Student: The target is a PemK/MazF family toxin from a Luteibacter type II toxin-antitoxin system: MGLRSRIRPGMVLVCEFPPQDQIRTGEMTKVRPVVVVNRRMSSRPGLVNVIPISMTPPRVLAPWHVAVPATAMPAGWREKPGTRWAKCDMVATVSIERLRASTRHSRVPVSFVTPETLCAIRTALGYLFEIV

The starting binder is a 92-residue minibinder: GLSEEEQDKMVEELQKALRKLKGLNGEAKQEIFNYILTYGDDNEEARKIFEKLKKLAEKAAKKKLSEEEKEEIRKKLRELAEEVKKLIKEAQ

A model of the two together, with the target as the first chain:
Amino acid sequence: MGLRSRIRPGMVLVCEFPPQDQIRTGEMTKVRPVVVVNRRMSSRPGLVNVIPISMTPPRVLAPWHVAVPATAMPAGWREKPGTRWAKCDMVATVSIERLRASTRHSRVPVSFVTPETLCAIRTALGYLFEIV
Amino acid sequence: GLSEEEQDKMVEELQKALRKLKGLNGEAKQEIFNYILTYGDDNEEARKIFEKLKKLAEKAAKKKLSEEEKEEIRKKLRELAEEVKKLIKEAQ
């Protein structure tokens, strides 16, 4: 089946966040790469939690900011120089309909963060949520 | 396709293989990793690629690798990544 039926943790996908005129101050907008951080939820199978990835450095580095290697980025998001930041303080629940691969819906493999990077992201979420 | 449990086991085995290959040809590893995670569930060619990767990881796990042996593993990782690219093209 298609990409949406196989979404799983560690996938790096392109997310179509709402346009500027449909958000409140500080919310994520525009098309951005994201990391999927959980499996599909049986209670809400059309939703998934994602972490946006940005090349904009955090103004103040915190435990919930994780560097992501450029090699984990999808095609079209690898070329520009600079550090990619998974900004876990902007974790968002989105419809899977907002997610797509970076290229056509073809046979190109999906990009994944490494297990080490996914672990770092999950740890960063732990700091954000104050889990002991 | 694989069951959820079998998929989890494949991911764990893949993680182990990647740790054994730490520091060797990061771009090639990422291409192979993406391919296996995307297709390893129900594609025989992807499973063959995974078995080849595991063999390379076993070679890399030796503690007394010469620089010559490390370069051989890097070369084989590049070749495996090229095989992956060919398989992707053939599927289009």

Where do they meet?

Tutor: The binder's second helix lies along a target loop, Arg107 to Thr114, with the first helix near target Pro115 and the fourth near target Arg107 and Pro109. Every structure and outcome here is computed, with none measured at the bench.

Student: The first step changes binder Asp41 to Arg, Asp42 to Met and Gln92 to Tyr. What happens?

Tutor: The calculation strongly disfavors it. Gln92 originally rests against target Arg107, while neither aspartate has a steady partner; the variant has no reliable placement. Losing acids near an arginine-rich surface may contribute. The start remains the running best.

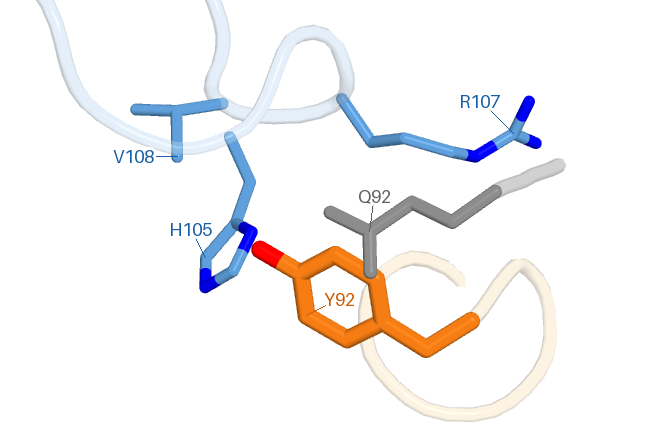
Gln92 to Tyr near target His105, Arg107 and Val108, with the old side chain gray, the new orange and target residues blue. These views use one predicted model apiece and draw its polar contacts as dashes; only those that persist from model to model count as bonds in the text.

Student: What about Asp42 to Glu, Ile73 to Val and Lys89 to Glu?

Tutor: That is predicted to be advantageous and becomes the running best. Glu42 just reaches target Met1, positions 73 and 89 stay off the interface, and binder Arg19 gains a salt bridge to target Glu116. Added negative charge may suit this basic site, but no substitution can be credited alone.

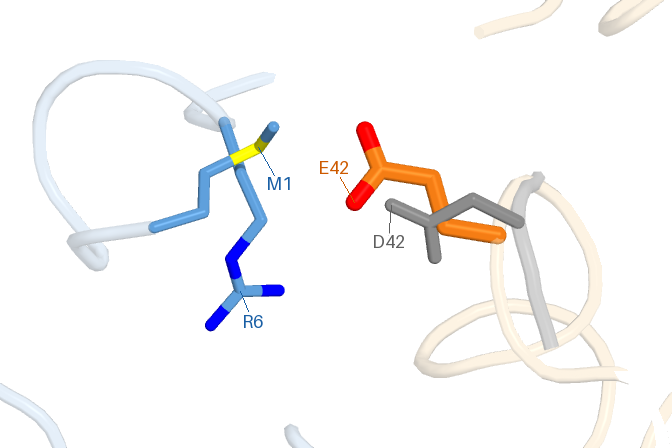
Asp42 to Glu beside target Met1 and Arg6.

Student: And Leu18 to Met, Gly26 to Ser, Phe33 to Tyr and Leu37 to Met?

Tutor: The calculation favors them, and all carry forward. Met18 settles against target Pro115, which Leu18 no longer holds steadily; its longer, flexible chain may reach better. Tyr33 retains target Phe112 and Pro115, Met37 retains Phe112, and Ser26 has no steady partner.

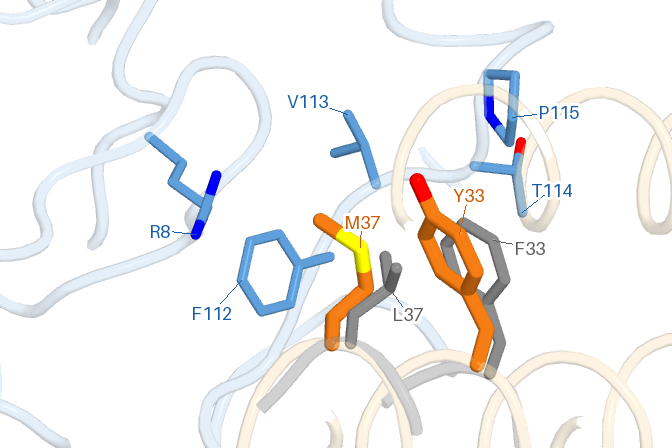
Phe33 to Tyr and Leu37 to Met near target Arg8, Phe112 and Pro115.

Student: Next come Lys22 to Glu, Asn34 to Met, Met37 to Tyr and Tyr39 to Val.

Tutor: They are predicted to be very damaging and are dropped. No dependable complex emerges. Asn34 and Tyr39 normally hydrogen-bond to the target backbone at Phe112 and Arg107, which methionine and valine side chains cannot replicate. Glu22 could also repel target Glu116.

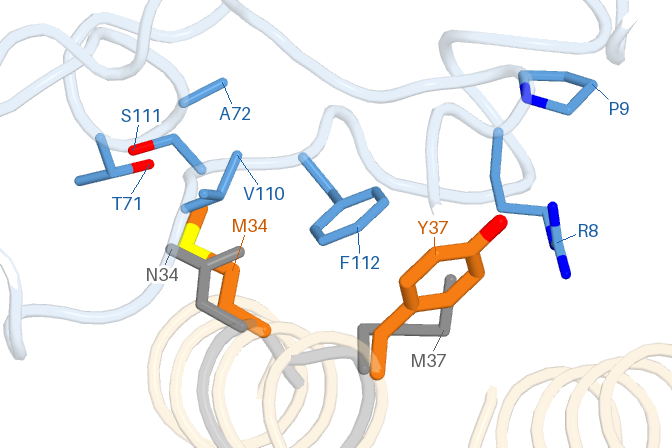
Asn34 to Met and Met37 to Tyr near target Arg8, Val110, Ser111 and Phe112.

Student: How about Lys22 to Ala with Asn43 to Ser?

Tutor: This pair is favored by the calculation, giving a new running best. Ala22 only grazes target Glu116, where lysine packed, and position 43 stays uninvolved. Elsewhere, binder Glu4 meets target Arg6, and binder Gln7 shifts from target Arg8 to Met1 and Gly2. The benefit may be indirect.

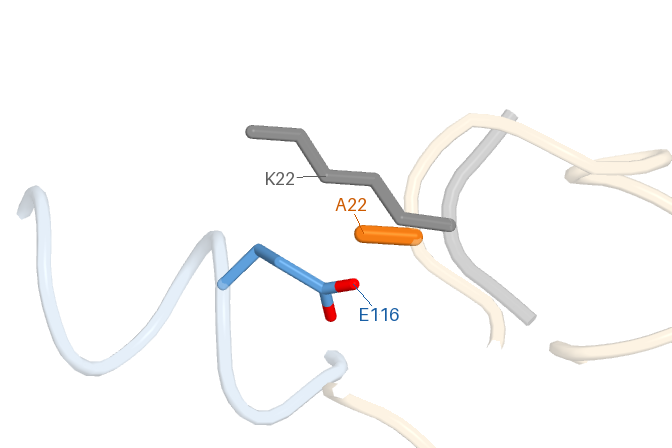
Lys22 to Ala beside target Glu116.

Student: Suppose Met18 returns to Leu and Ala22 goes to Val?

Tutor: The calculation disfavors that, so neither stays. Met18 lies against target Thr114 and Pro115, but Leu18 holds neither. Val22 loses the faint contact with target Glu116.

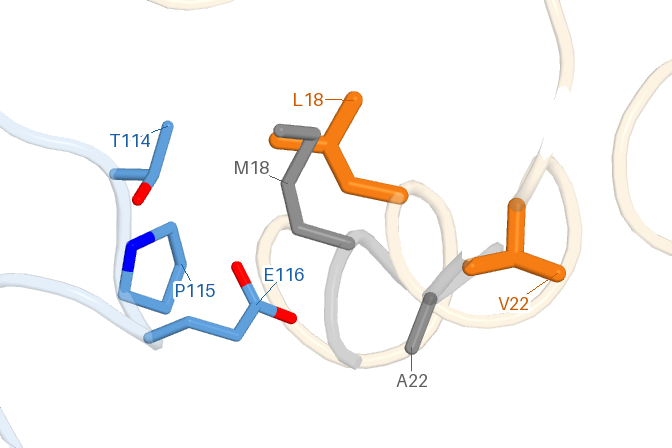
Met18 to Leu and Ala22 to Val near target Thr114, Pro115 and Glu116.

Student: And Met18 to Leu with Glu42 to Asp?

Tutor: This is predicted to be damaging and is set aside. Leu18 merely brushes target Pro115, and the shorter Asp42 loses the salt bridge Glu42 now makes with target Arg4. Both leucine reversions suggest that reach matters at 18, though neither isolates it.

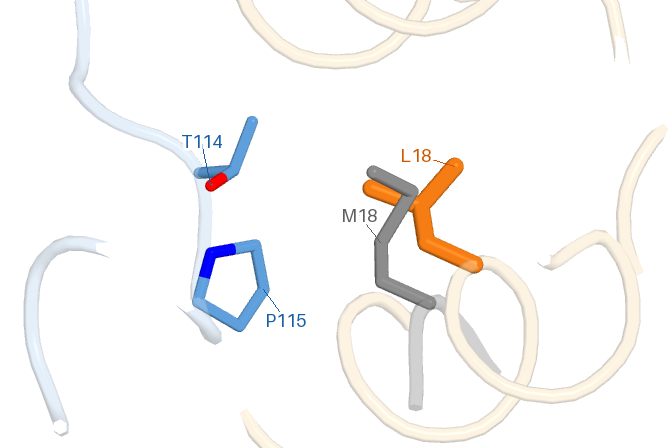
Met18 to Leu beside target Thr114 and Pro115.

Student: What do Asn25 to Asp and Ala91 to Leu do?

Tutor: They are predicted to be advantageous and join the running best. Ala91 scarcely meets target Arg107, whereas Leu91 packs against it, plausibly along arginine's hydrocarbon stem. Asp25 makes no steady contact, though its charge could help.

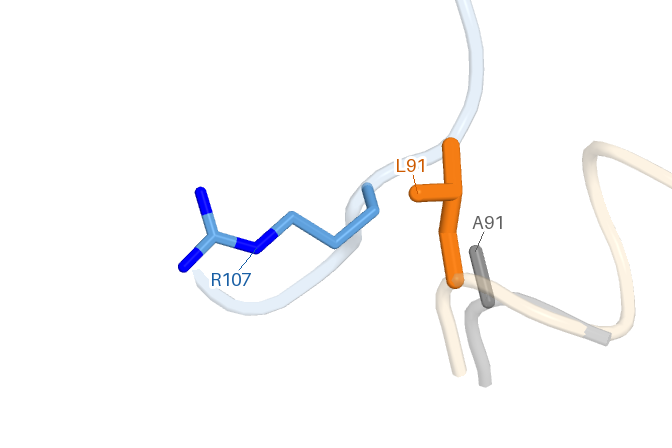
Ala91 to Leu beside target Arg107.

Student: Now Gln15 to Gly, Gln30 to Arg and Tyr39 to Arg?

Tutor: These are heavily disfavored by the calculation and discarded. The binder shifts, and Gly15 gives up most contact with target Pro115. Arg30 and Arg39 lose their predecessors' hydrogen bonds to the target backbone and approach target Arg78 and Arg107, respectively, probably causing repulsion.

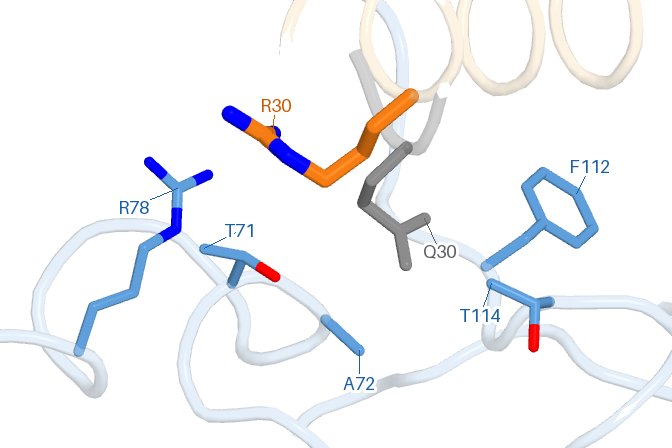
Gln30 to Arg near target Thr71, Arg78 and Phe112.

Student: What of Met37 to Glu, Tyr39 to Glu and Ile88 to Phe?

Tutor: The step is predicted to be severely damaging and is not kept. Its binding position is uncertain. In the running best, Met37 covers target Phe112, while Tyr39 and Ile88 meet target Pro109. Acids probably suit those nonpolar surfaces poorly, and Phe88 may crowd them.

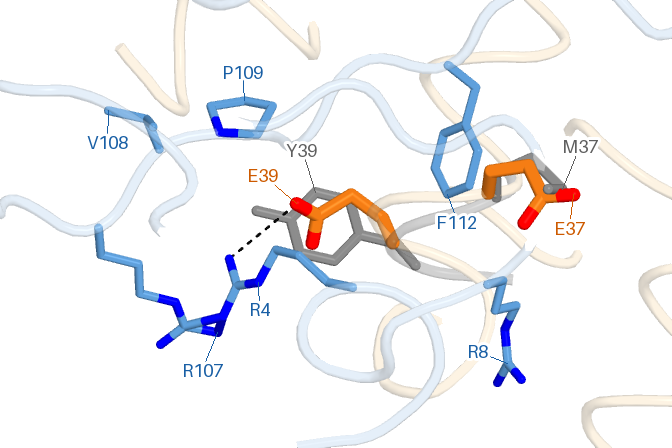
Met37 to Glu and Tyr39 to Glu near target Arg8, Arg107, Pro109 and Phe112.

Student: And Glu27 to Ile with Ile88 to Val?

Tutor: The calculation disfavors the pair, leaving the running best unchanged. Ile27 loses most of glutamate's contact with target Thr71. Val88 still meets target Pro109, though being smaller it may cover less.

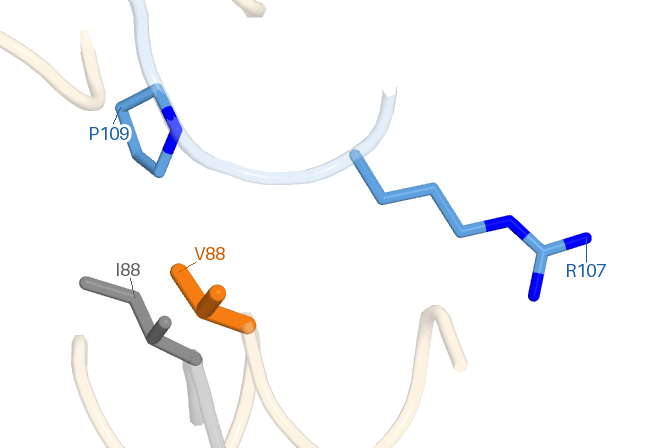
Ile88 to Val beside target Arg107 and Pro109.

Student: How do Asp8 to Glu, Met18 to Lys and Gly40 to Glu fare?

Tutor: They are predicted to be highly damaging and are left behind. No trustworthy arrangement appears. Asp8 ordinarily pairs with target Arg6, Met18 meets target Pro115, and Gly40 skims target Leu3. Lysine may bring charge to a nonpolar contact, and the binder's loop may need glycine's flexibility.

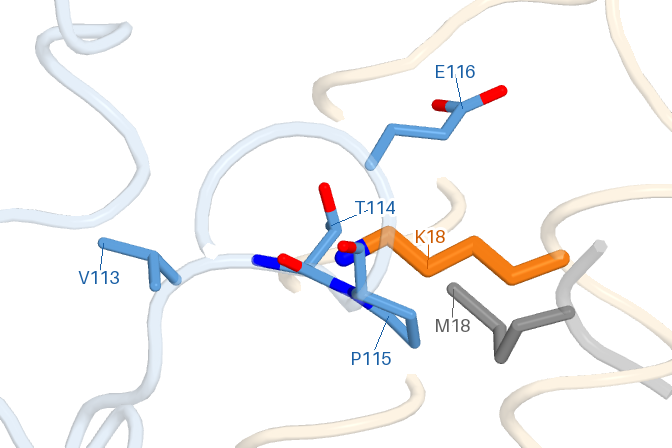
Met18 to Lys, laid onto the earlier design's pose, near target Thr114, Pro115 and Glu116.

Student: What about Arg19 to Asn and Asp41 to Glu?

Tutor: That is disfavored by the calculation and dropped. Glu41 gains a salt bridge to target Arg6 but surrenders Asp41's packing on target Gly2 and Leu3 and its hydrogen bond to Leu3's backbone. The shorter acid may fit better. Position 19 stays peripheral.

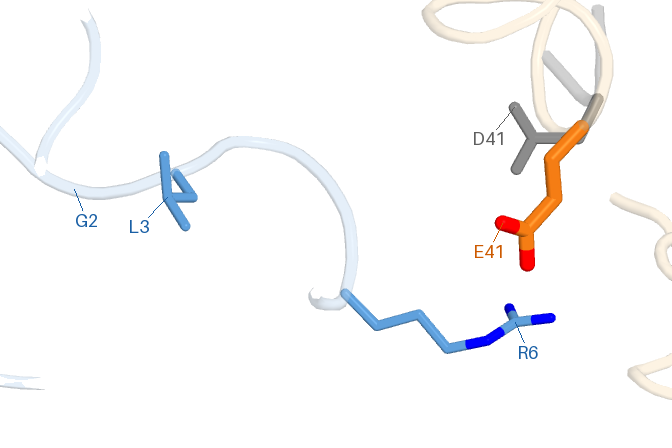
Asp41 to Glu beside target Gly2, Leu3 and Arg6.

Student: And Asp8 to Glu with Tyr39 to Phe?

Tutor: The pair is predicted to be damaging, so the running best stands. Phe39 keeps target Arg4 and Pro109 but, lacking a hydroxyl, loses the hydrogen bond to target Arg107's backbone. Glu8 trades target Arg6 for Arg8. Either could matter.

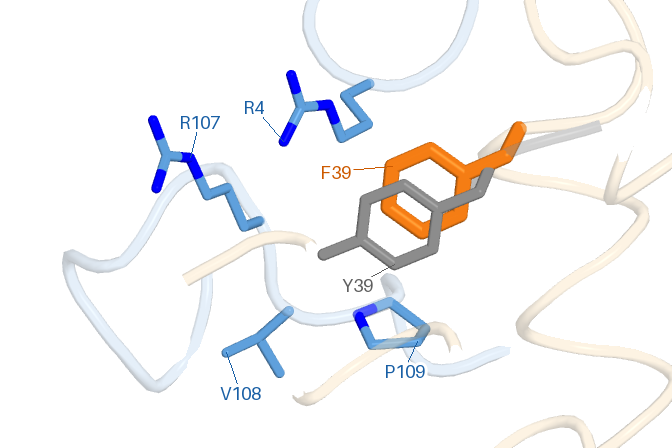
Tyr39 to Phe near target Arg4, Arg107 and Pro109.

Student: Then Arg19 to Val and Tyr33 to Phe?

Tutor: The calculation disfavors this sharply, and it is discarded. Phe33 keeps target Phe112 and Pro115 but loses Thr114, and Val19 grazes Pro115 just as arginine does. These modest differences do not explain so large a drop.

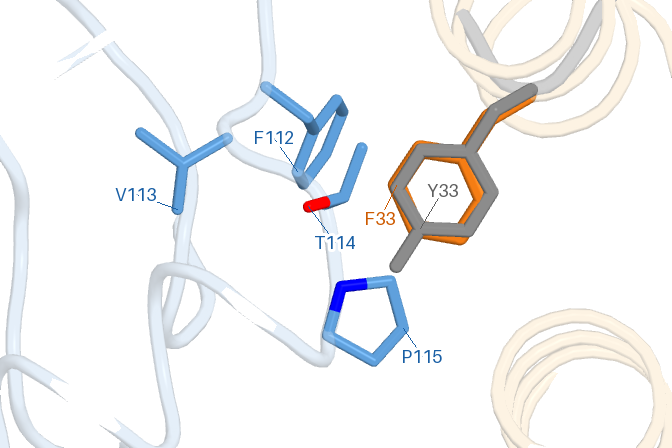
Tyr33 to Phe near target Phe112, Thr114 and Pro115.

Student: What happens with Met10 to Glu and Leu91 to Phe?

Tutor: They are predicted to be damaging and are not adopted. Phe91 still lies against target Arg107, but Glu10 loses methionine's light touch on target Leu3, and binder Gln7 releases target Met1, Gly2 and Leu3. That loosening may be the cost.

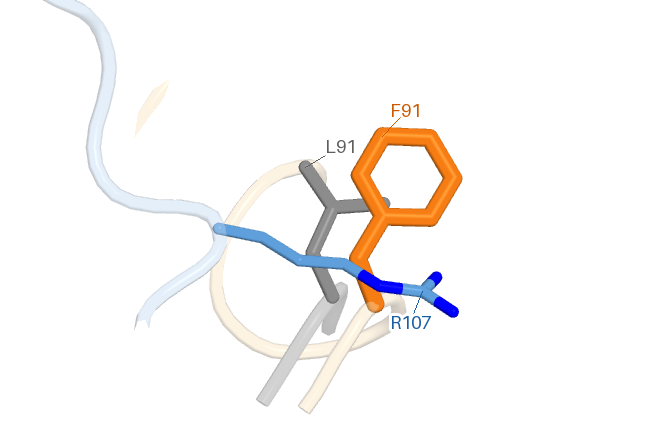
Leu91 to Phe beside target Arg107.

Student: Which design is best overall?

Tutor: The one reached with Asn25 to Asp and Ala91 to Leu. The calculation greatly favors it over the start and models its interface confidently.

Its sequence is: GLSEEEQDKMVEELQKAMRKLAGLDSEAKQEIYNYIMTYGDESEEARKIFEKLKKLAEKAAKKKLSEEEKEEVRKKLRELAEEVKKLIEELQ

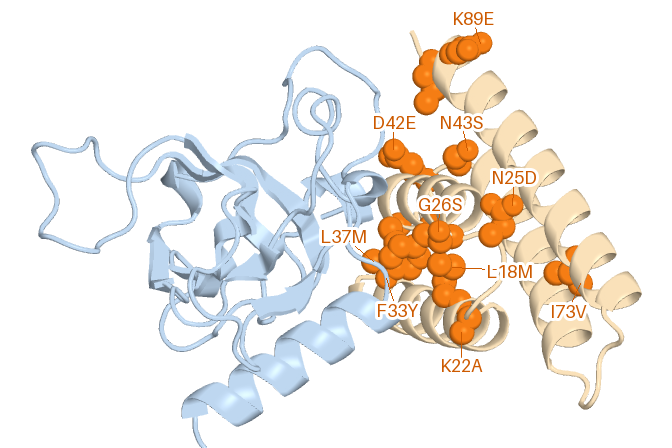
The whole final complex, with the target pale blue, the binder pale orange and side chains differing from the start as orange spheres.

Student: So what does this target want from a binder?

Tutor: The predictions favor polar side chains that hydrogen-bond to the target loop's backbone: Gln30 and Asn34 to Phe112, Thr38 to Val110, and Tyr39 to Arg107. Around these, they favor aromatic or nonpolar packing: Tyr33 and Met37 on target Phe112, Met18 on target Pro115, Ile88 on target Pro109, and Leu91 on target Arg107.

Near the target's amino terminus, they favor acids of suitable length: Asp8 for Arg6, Glu42 for Arg4, and Asp41 for the Leu3 backbone. They suggest avoiding positive charge near the target's arginines, charged replacements at nonpolar contacts, and the loss of backbone hydrogen bonds. Since substitutions always come in groups, each individual preference remains an inference.